The surface covered by the binder was a stretch of helix and its neighbouring loops, where charged side chains surrounded a small nonpolar patch. It belonged to a LexA repressor DNA-binding domain-containing protein from Chloroflexota, and the binder was a nanobody. All structures and outcomes were computed rather than measured, each effect reflecting how a structure prediction rated the interface.

Target sequence: MSYISEMKPETARVLAYLREYVKARNGMAPALNEVSKACYMSINQVRIHLEILEARGFLRREPRRARAIWLIDDADD

Starting nanobody: QVQLQESGGGLVQAGGSLRLSCKASGIILSDFSTTWYRQAPGKERELVALISPLRVIDTVDSVKGRFTISRDNVQNTVYLEMNNLKPEDTAVYYCNALRRGYRERYWGQGTQVTVSS

Predicted starting complex, target first:
Amino acid sequence: MSYISEMKPETARVLAYLREYVKARNGMAPALNEVSKACYMSINQVRIHLEILEARGFLRREPRRARAIWLIDDADD
Amino acid sequence: QVQLQESGGGLVQAGGSLRLSCKASGIILSDFSTTWYRQAPGKERELVALISPLRVIDTVDSVKGRFTISRDNVQNTVYLEMNNLKPEDTAVYYCNALRRGYRERYWGQGTQVTVSS
């Protein structure tokens, strides 16, 4: 909770989109180009935000596999 | 046994500088995201800055341009360089290591930073 309140809006937008997408599709994650289009940012910017989200503990990913993103609900511990 | 040991805190005048260190033993910090948090009395703990294993950095806006996070892999230490310190920066500063993509997480015991006006 506490580090979401200090998250940059662009990073938070990516996280929100990931959560909505995964919920709507029974656990399937978006492709990077879908995130890029939905969040109005380049694919390189998406990769940076995904790295930040992983570092903050909100997700796990395999960068070289399509849709290989798994959300983690409790980033604090 | 895993330990994170913060050091470098202390009392400093407003406008001053401090460099905090988070030295790790029992883990290799380049495999972890390392995050500095701070907590002032009666307030919630807040994220200050993080550095990922690939050195992607995220710094909160309230300290952007004043605080810099870095990692020295040889010393297995993450630093927080704090410049132009303000009384609002007064807090206990903690380092936290989170294993990339996992729930493996370690905390230091904290170091006090006090900025007098």
């Amino acid at each position: 909770m506490s580090y979401i309140s200090e998250m940059k809006p662009e990073t938070a937008r990516v996280l929100a989109y990931l959560r909505e997408y995964v919920k709507a599709r029974n656990g399937m994650a978006p492709a990077l180009n879908e995130v890029s289009k939905a969040c109005y940012m380049s694919i390189n910017q998406v990769r940076i935000h995904l790295e930040i989200l992983e570092a903050r503990g909100f997700l796990r990913r395999e960068p070289r596999r399509a849709r290989a993103i798994w959300l983690i609900d409790d980033a604090d511990d | 046994q895993v330990q994170l040991q913060e050091s470098g805190g202390g009392l400093v005048q407003a406008g001053g500088s401090l460099r905090l260190s988070c030295k790790a033993s029992g883990i290799i910090l380049s495999d972890f995201s390392t995050t500095w948090y701070r907590q002032a009395p009666g307030k919630e703990r807040e994220l200050v800055a993080l550095i990922s294993p690939l050195r992607v950095i995220d710094t909160v806006d309230s300290v952007k341009g004043r605080f810099t996070i870095s990692r020295d892999n040889v010393q297995n230490t993450v630093y927080l360089e704090m410049n132009n310190l303000k009384p609002e920066d007064t807090a206990v500063y903690y380092c936290n290591a989170l294993r990339r993509g996992y729930r493996e997480r370690y905390w230091g015991q904290g170091t006090q930073v006090t900025v007098s006006s």

Numbering runs sequentially along each chain, and residues belong to the binder unless assigned to the target. Each mutant was built on and compared with the reference, the best design up to that point.

## Mutant 1: L98F

In the starting design, L98 of CDR3 only grazed target E54, A55 and G57. With phenylalanine there, the mutant ranked worse and could not be placed reliably on the target. The rigid ring may have fitted this site poorly.

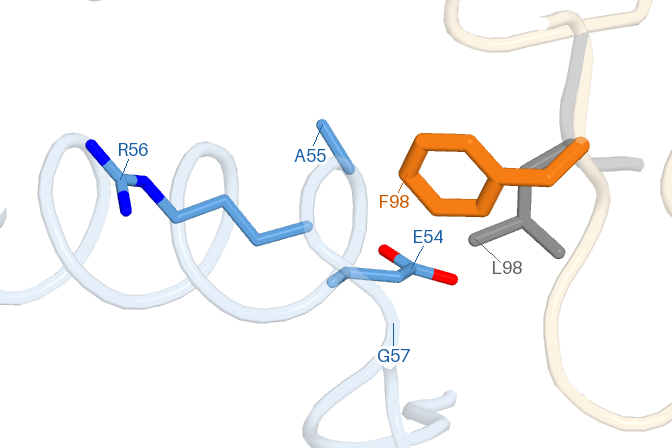
L98F overlaid on the earlier pose, with the old side chain gray, the new one orange and target E54, A55, R56 and G57 blue. Only one of the repeated predictions is pictured each time, with dashes for its possible hydrogen bonds; the discussion ignores those that don't recur across predictions.

## Mutant 2: T35K+L54R+L98R

T35 in CDR1 had no lasting contact, L54 in CDR2 lay against target E51, and L98 sat loosely by the end of the target helix. The modelled interface improved greatly, and this mutant became the reference.

In a shifted pose, K35 and R98 formed salt bridges with target D77, and R54 with target E51. K35 also hydrogen-bonded to the backbone of target A55, while R98 rested on target G57. Bridges from D58 and R100 to the target helix were lost. Matching acidic groups with positive charges probably outweighed those losses, although no single swap could be credited.

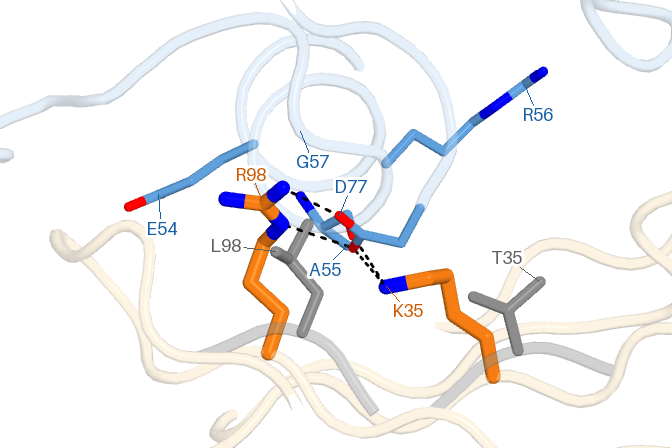
L98R and T35K with target A55, G57 and D77.

## Mutant 3: L50D+G101S+R105E

L50 covered target A55 and R56, the G101 backbone hydrogen-bonded to target E54, and R105 paired with target D77. The mutant came out far behind in the prediction, without a dependable pose. Burying a carboxylate at position 50, facing target D77 with a like charge and losing glycine's flexibility were all plausible costs.

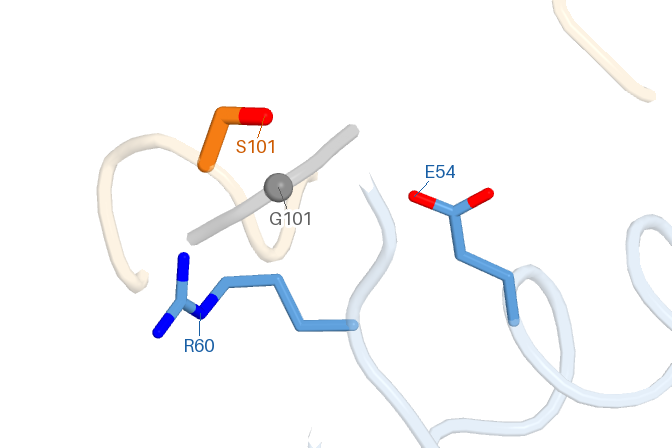
G101S overlaid on the earlier pose, near target E54 and R60.

## Mutant 4: L50I+P53I+R98Y

In the reference, L50 contacted target A55 and R56, P53 brushed target E51, and R98 reached past target G57 to D77. The three swaps ranked far worse. Y98 kept the glycine contact without the salt bridge, I50 no longer met target A55, and R103 lost its bridge to target D74. Reduced charge pairing was likely part of the cause.

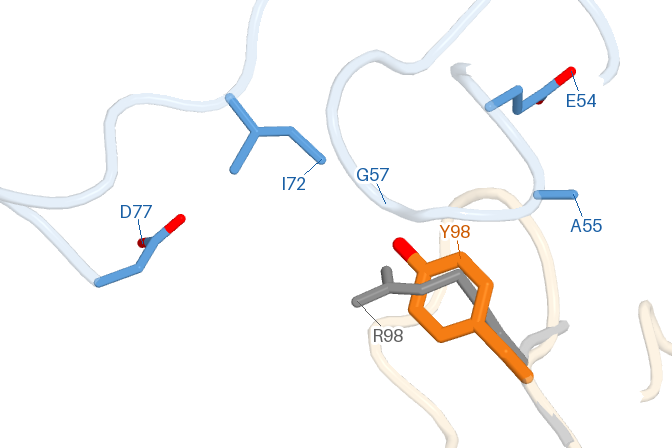
R98Y with target G57, I72 and D77.

## Mutant 5: D58M+R98K+R105K

All three original residues made salt bridges: D58 with target K8, and the arginines with target D77. D58 also leaned on target I52. The modelled interface deteriorated sharply, and no convincing pose emerged. Methionine could not pair with a charge, and the lysines may have been poor substitutes for arginine, but these effects could not be separated.

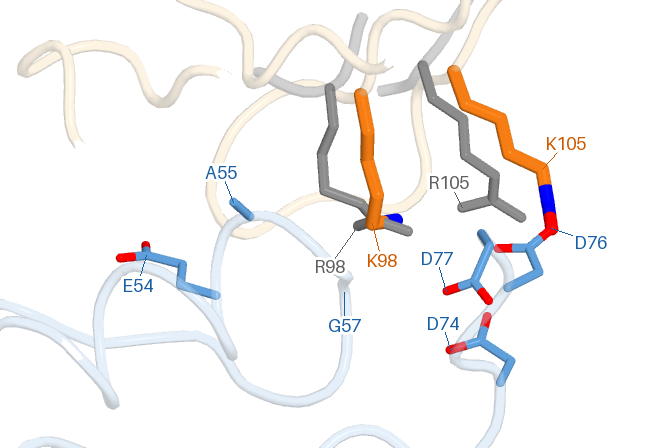
R98K and R105K with target G57, D74, D76 and D77.

## Mutant 6: R105N

R105 in CDR3 lay against target D77 and formed a salt bridge with it. Asparagine at this position ranked far worse. N105 managed only a hydrogen bond to that aspartate, while R98 left target G57 and G101 lost its bond to target E54. The long, charged side chain therefore seemed to help anchor the whole loop.

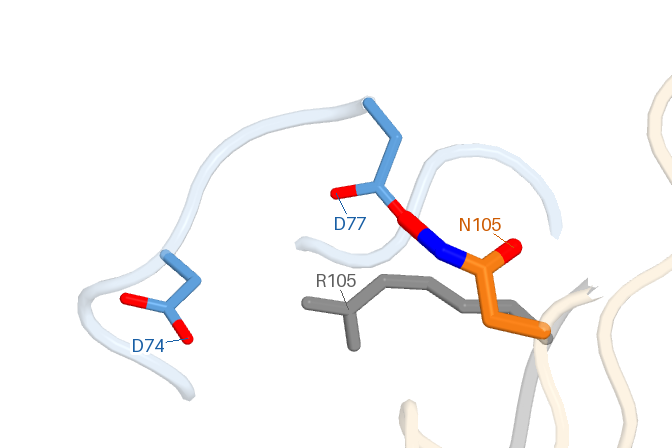
R105N with target D74 and D77.

## Mutant 7: P53I+T59S+R98H

P53 scarcely met target E51, T59 bonded through its backbone to target K8, and R98 engaged target G57 and D77. This combination fell far behind in the prediction, and its placement was uncertain. Histidine, shorter and mostly neutral, probably could not sustain the salt bridge, though removing the proline may also have loosened CDR2.

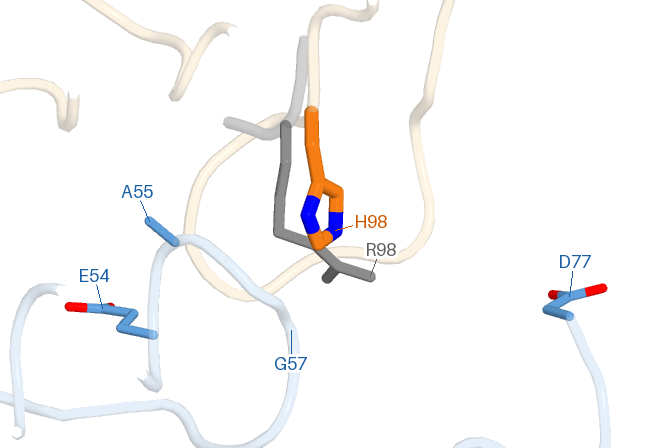
R98H with target E54, A55, G57 and D77.

## Mutant 8: S52R+D58V+Y102M

S52 hydrogen-bonded to target E51, D58 contacted target K8 and I52, and Y102 skimmed target R60. The mutant ranked far worse and yielded no trustworthy pose. Arginine may have been too large for the serine's space, despite the nearby acid, and valine offered no charge to target K8.

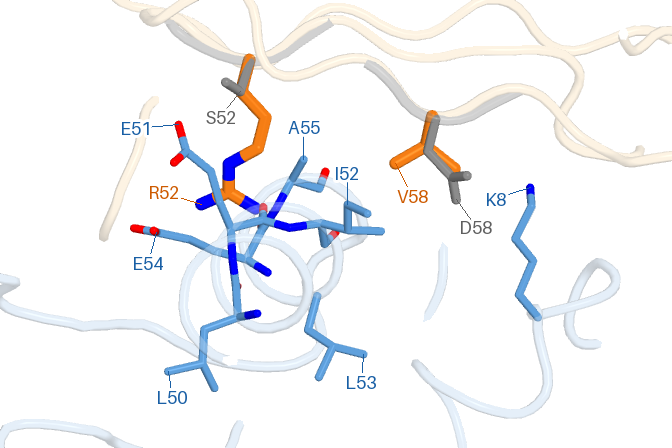
S52R and D58V overlaid on the earlier pose, near target K8, E51 and I52.

## Mutant 9: S52T

S52 in CDR2 sat against target E51 and shared a hydrogen bond with it. Threonine came out ahead in the prediction and was carried into the reference. It made the same contacts, so these did not explain the gain. Its extra methyl group may have steadied the hydroxyl or filled a little space.

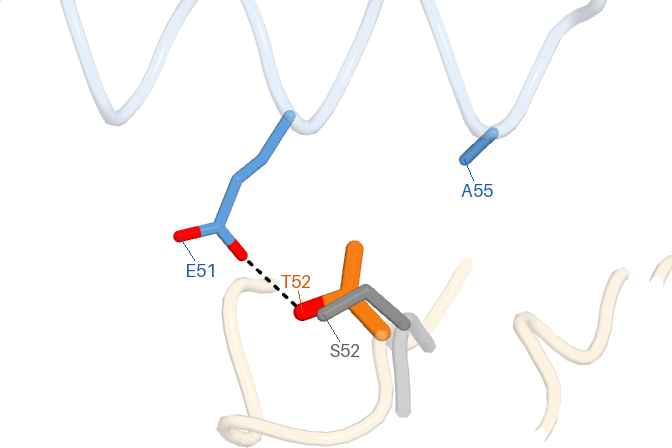
S52T with target E51 and A55.

## Mutant 10: R98K

R98 still lay over target G57 and paired with target D77. Swapping it for lysine made the modelled interface deteriorate. K98 touched the aspartate but lost both the salt bridge and the glycine contact, and G101 released target E54. Positive charge alone appeared insufficient, suggesting a need for arginine's reach and flat guanidinium group.

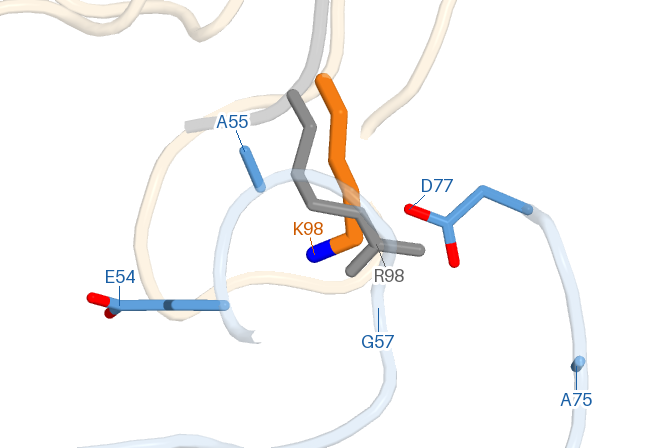
R98K with target G57, A75 and D77.

## Mutant 11: T52S+R54L+R100S

T52 and R54 held target E51 by a hydrogen bond and a salt bridge respectively, whereas R100 hardly reached target E54. The mutant ranked worse. S52 kept the hydrogen bond, L54 offered only packing, and S100 remained marginal. Elsewhere, V60 and D61 parted from target E6, while R98 and R105 gained bridges to target D74. Undoing two earlier swaps around target E51 probably contributed to the decline.

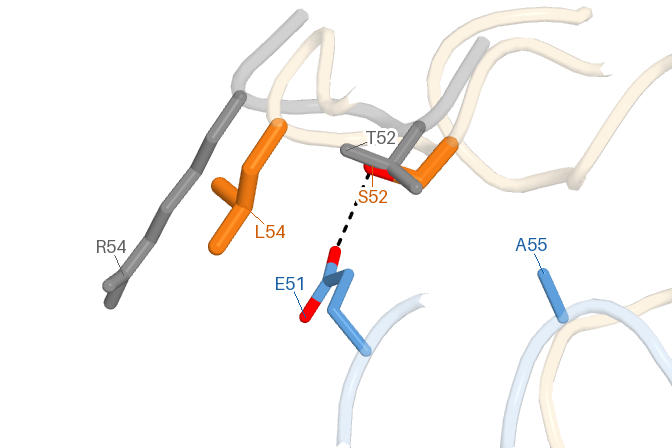
T52S and R54L with target E51 and A55.

## Mutant 12: S33N

S33 in CDR1 rested on target A55. With asparagine in its place, the design came out behind in the prediction. N33 retained that contact, but K35 and Y37 no longer packed against target D77, nor R98 against target G57. The larger side chain may have nudged its neighbours out of position.

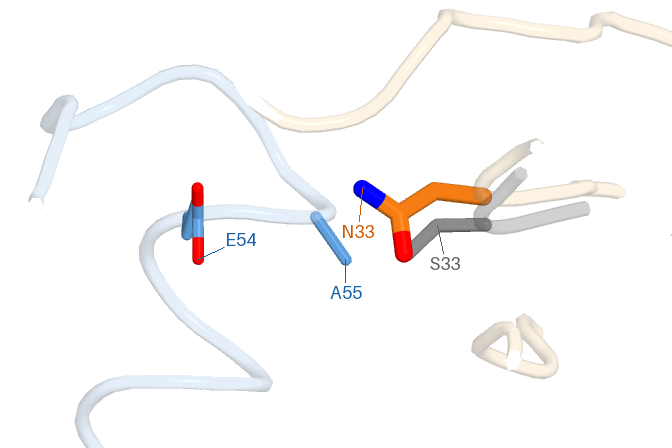
S33N with target E54 and A55.

## Mutant 13: S33V+L50I+N96H

S33 and L50 shared target A55, L50 also met target R56, and N96 made slight contact with target D77. The modelled interface deteriorated greatly. V33 and I50 kept their partners and H96 settled against target D77, but K35 and Y37 lost their packing there, and E46 approached the like-charged target E6. Added bulk and altered branching may have disturbed a close fit.

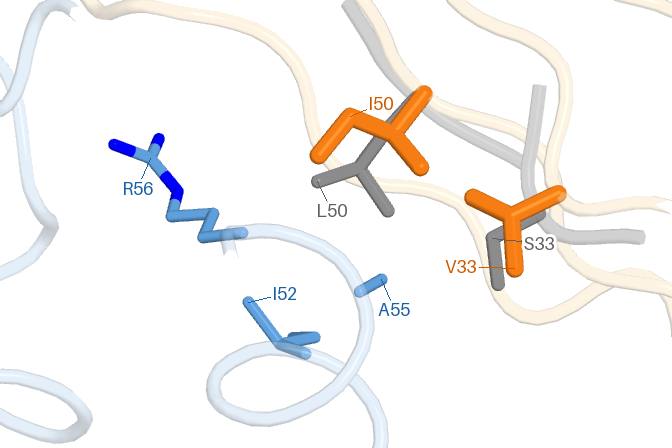
L50I and S33V with target I52, A55 and R56.

## Mutant 14: Y102E

Y102 in CDR3 had no persistent target contact in this reference. Glutamate ranked about the same, and the reference was left unchanged. E102 likewise found no partner, consistent with a side chain lying outside the interface.

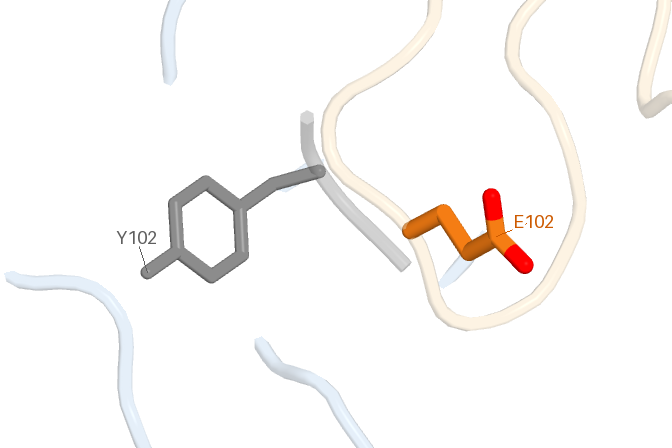
Y102E with the old binder overlaid on the new pose and no target residue near enough to draw.

## Mutant 15: S33W+L50I+R98Q

S33 and L50 lay on the target helix around A55, while R98 linked target G57 and D77. Replacing all three put the mutant far behind in the prediction. The binder shifted, with W33 spreading across target E54 and A55 and I50 keeping the leucine's partners. Q98 made no stable contact, and K35 lost its bridge to target D77. Crowding at the helix and disengagement from the target's acidic tail were both likely contributors.

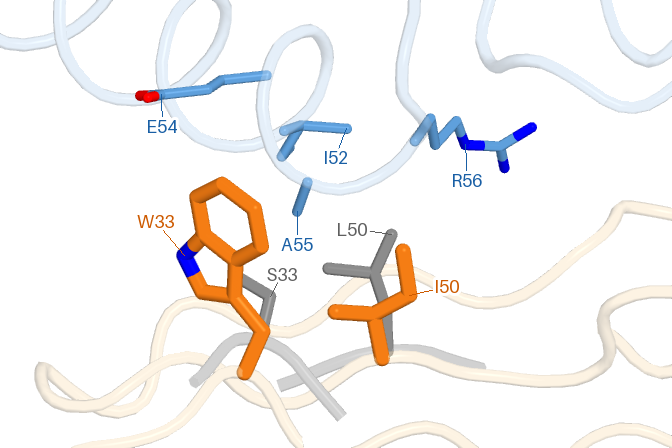
L50I and S33W with target I52, E54, A55 and R56.

## Mutant 16: Y102T

Y102, still without a steady partner, was swapped for threonine. The mutant ranked better and became the reference. T102 itself only grazed target R60, but R98 gained a salt bridge and a backbone hydrogen bond at target D74. Y37 moved from target D77 to D76, and K35 let go of target D77. Because glutamate had made no difference, removing the ring seemed an insufficient explanation. The branched threonine may instead have reshaped CDR3.

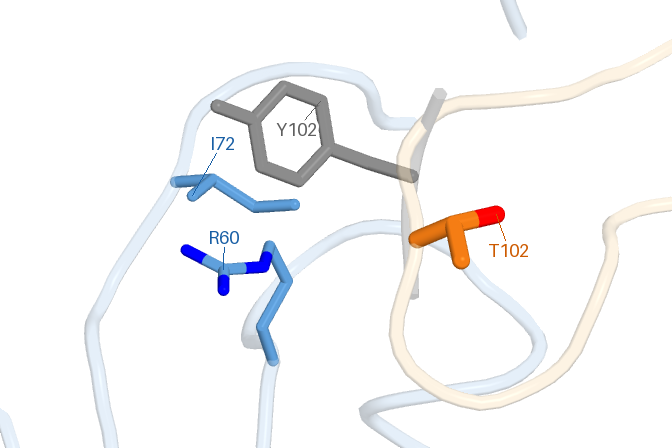
Y102T with target R60 and I72.

## The resulting interface

The best design overall carried T35K+S52T+L54R+L98R+Y102T. It ranked far better than the starting nanobody, and its interface was predicted with confidence.

Final sequence: QVQLQESGGGLVQAGGSLRLSCKASGIILSDFSTKWYRQAPGKERELVALITPRRVIDTVDSVKGRFTISRDNVQNTVYLEMNNLKPEDTAVYYCNARRRGTRERYWGQGTQVTVSS

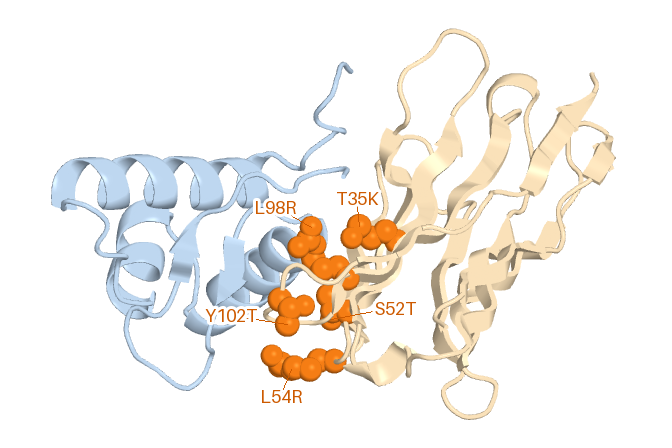
The final complex, with the target pale blue, the binder pale orange and the side chains that differ from the start as orange spheres.

The predictions favored a binder that met the target's acidic tail, D74 to D77, with arginines. R98, R103 and R105 all ended up paired with target D74, and single swaps argued against lysine at position 98 and asparagine at 105. Framework residues Y37 and W107 contacted target D76 and D77 respectively.

Along the helix, the favored arrangement placed a small serine at 33, lysine at 35 and leucine at 50 around target A55. Threonine at 52 and arginine at 54 engaged target E51, V56 covered target I52, and D58 and the T59 backbone held target K8. Threonine was also preferred at 102, apparently for an indirect effect. Support for positions 35, 50, 54 and 58 came only from contacts and combined swaps. Overall, the predictions disfavored added bulk near target A55, loss of the acid facing target K8, and shorter or uncharged replacements for the arginines at 98 and 105.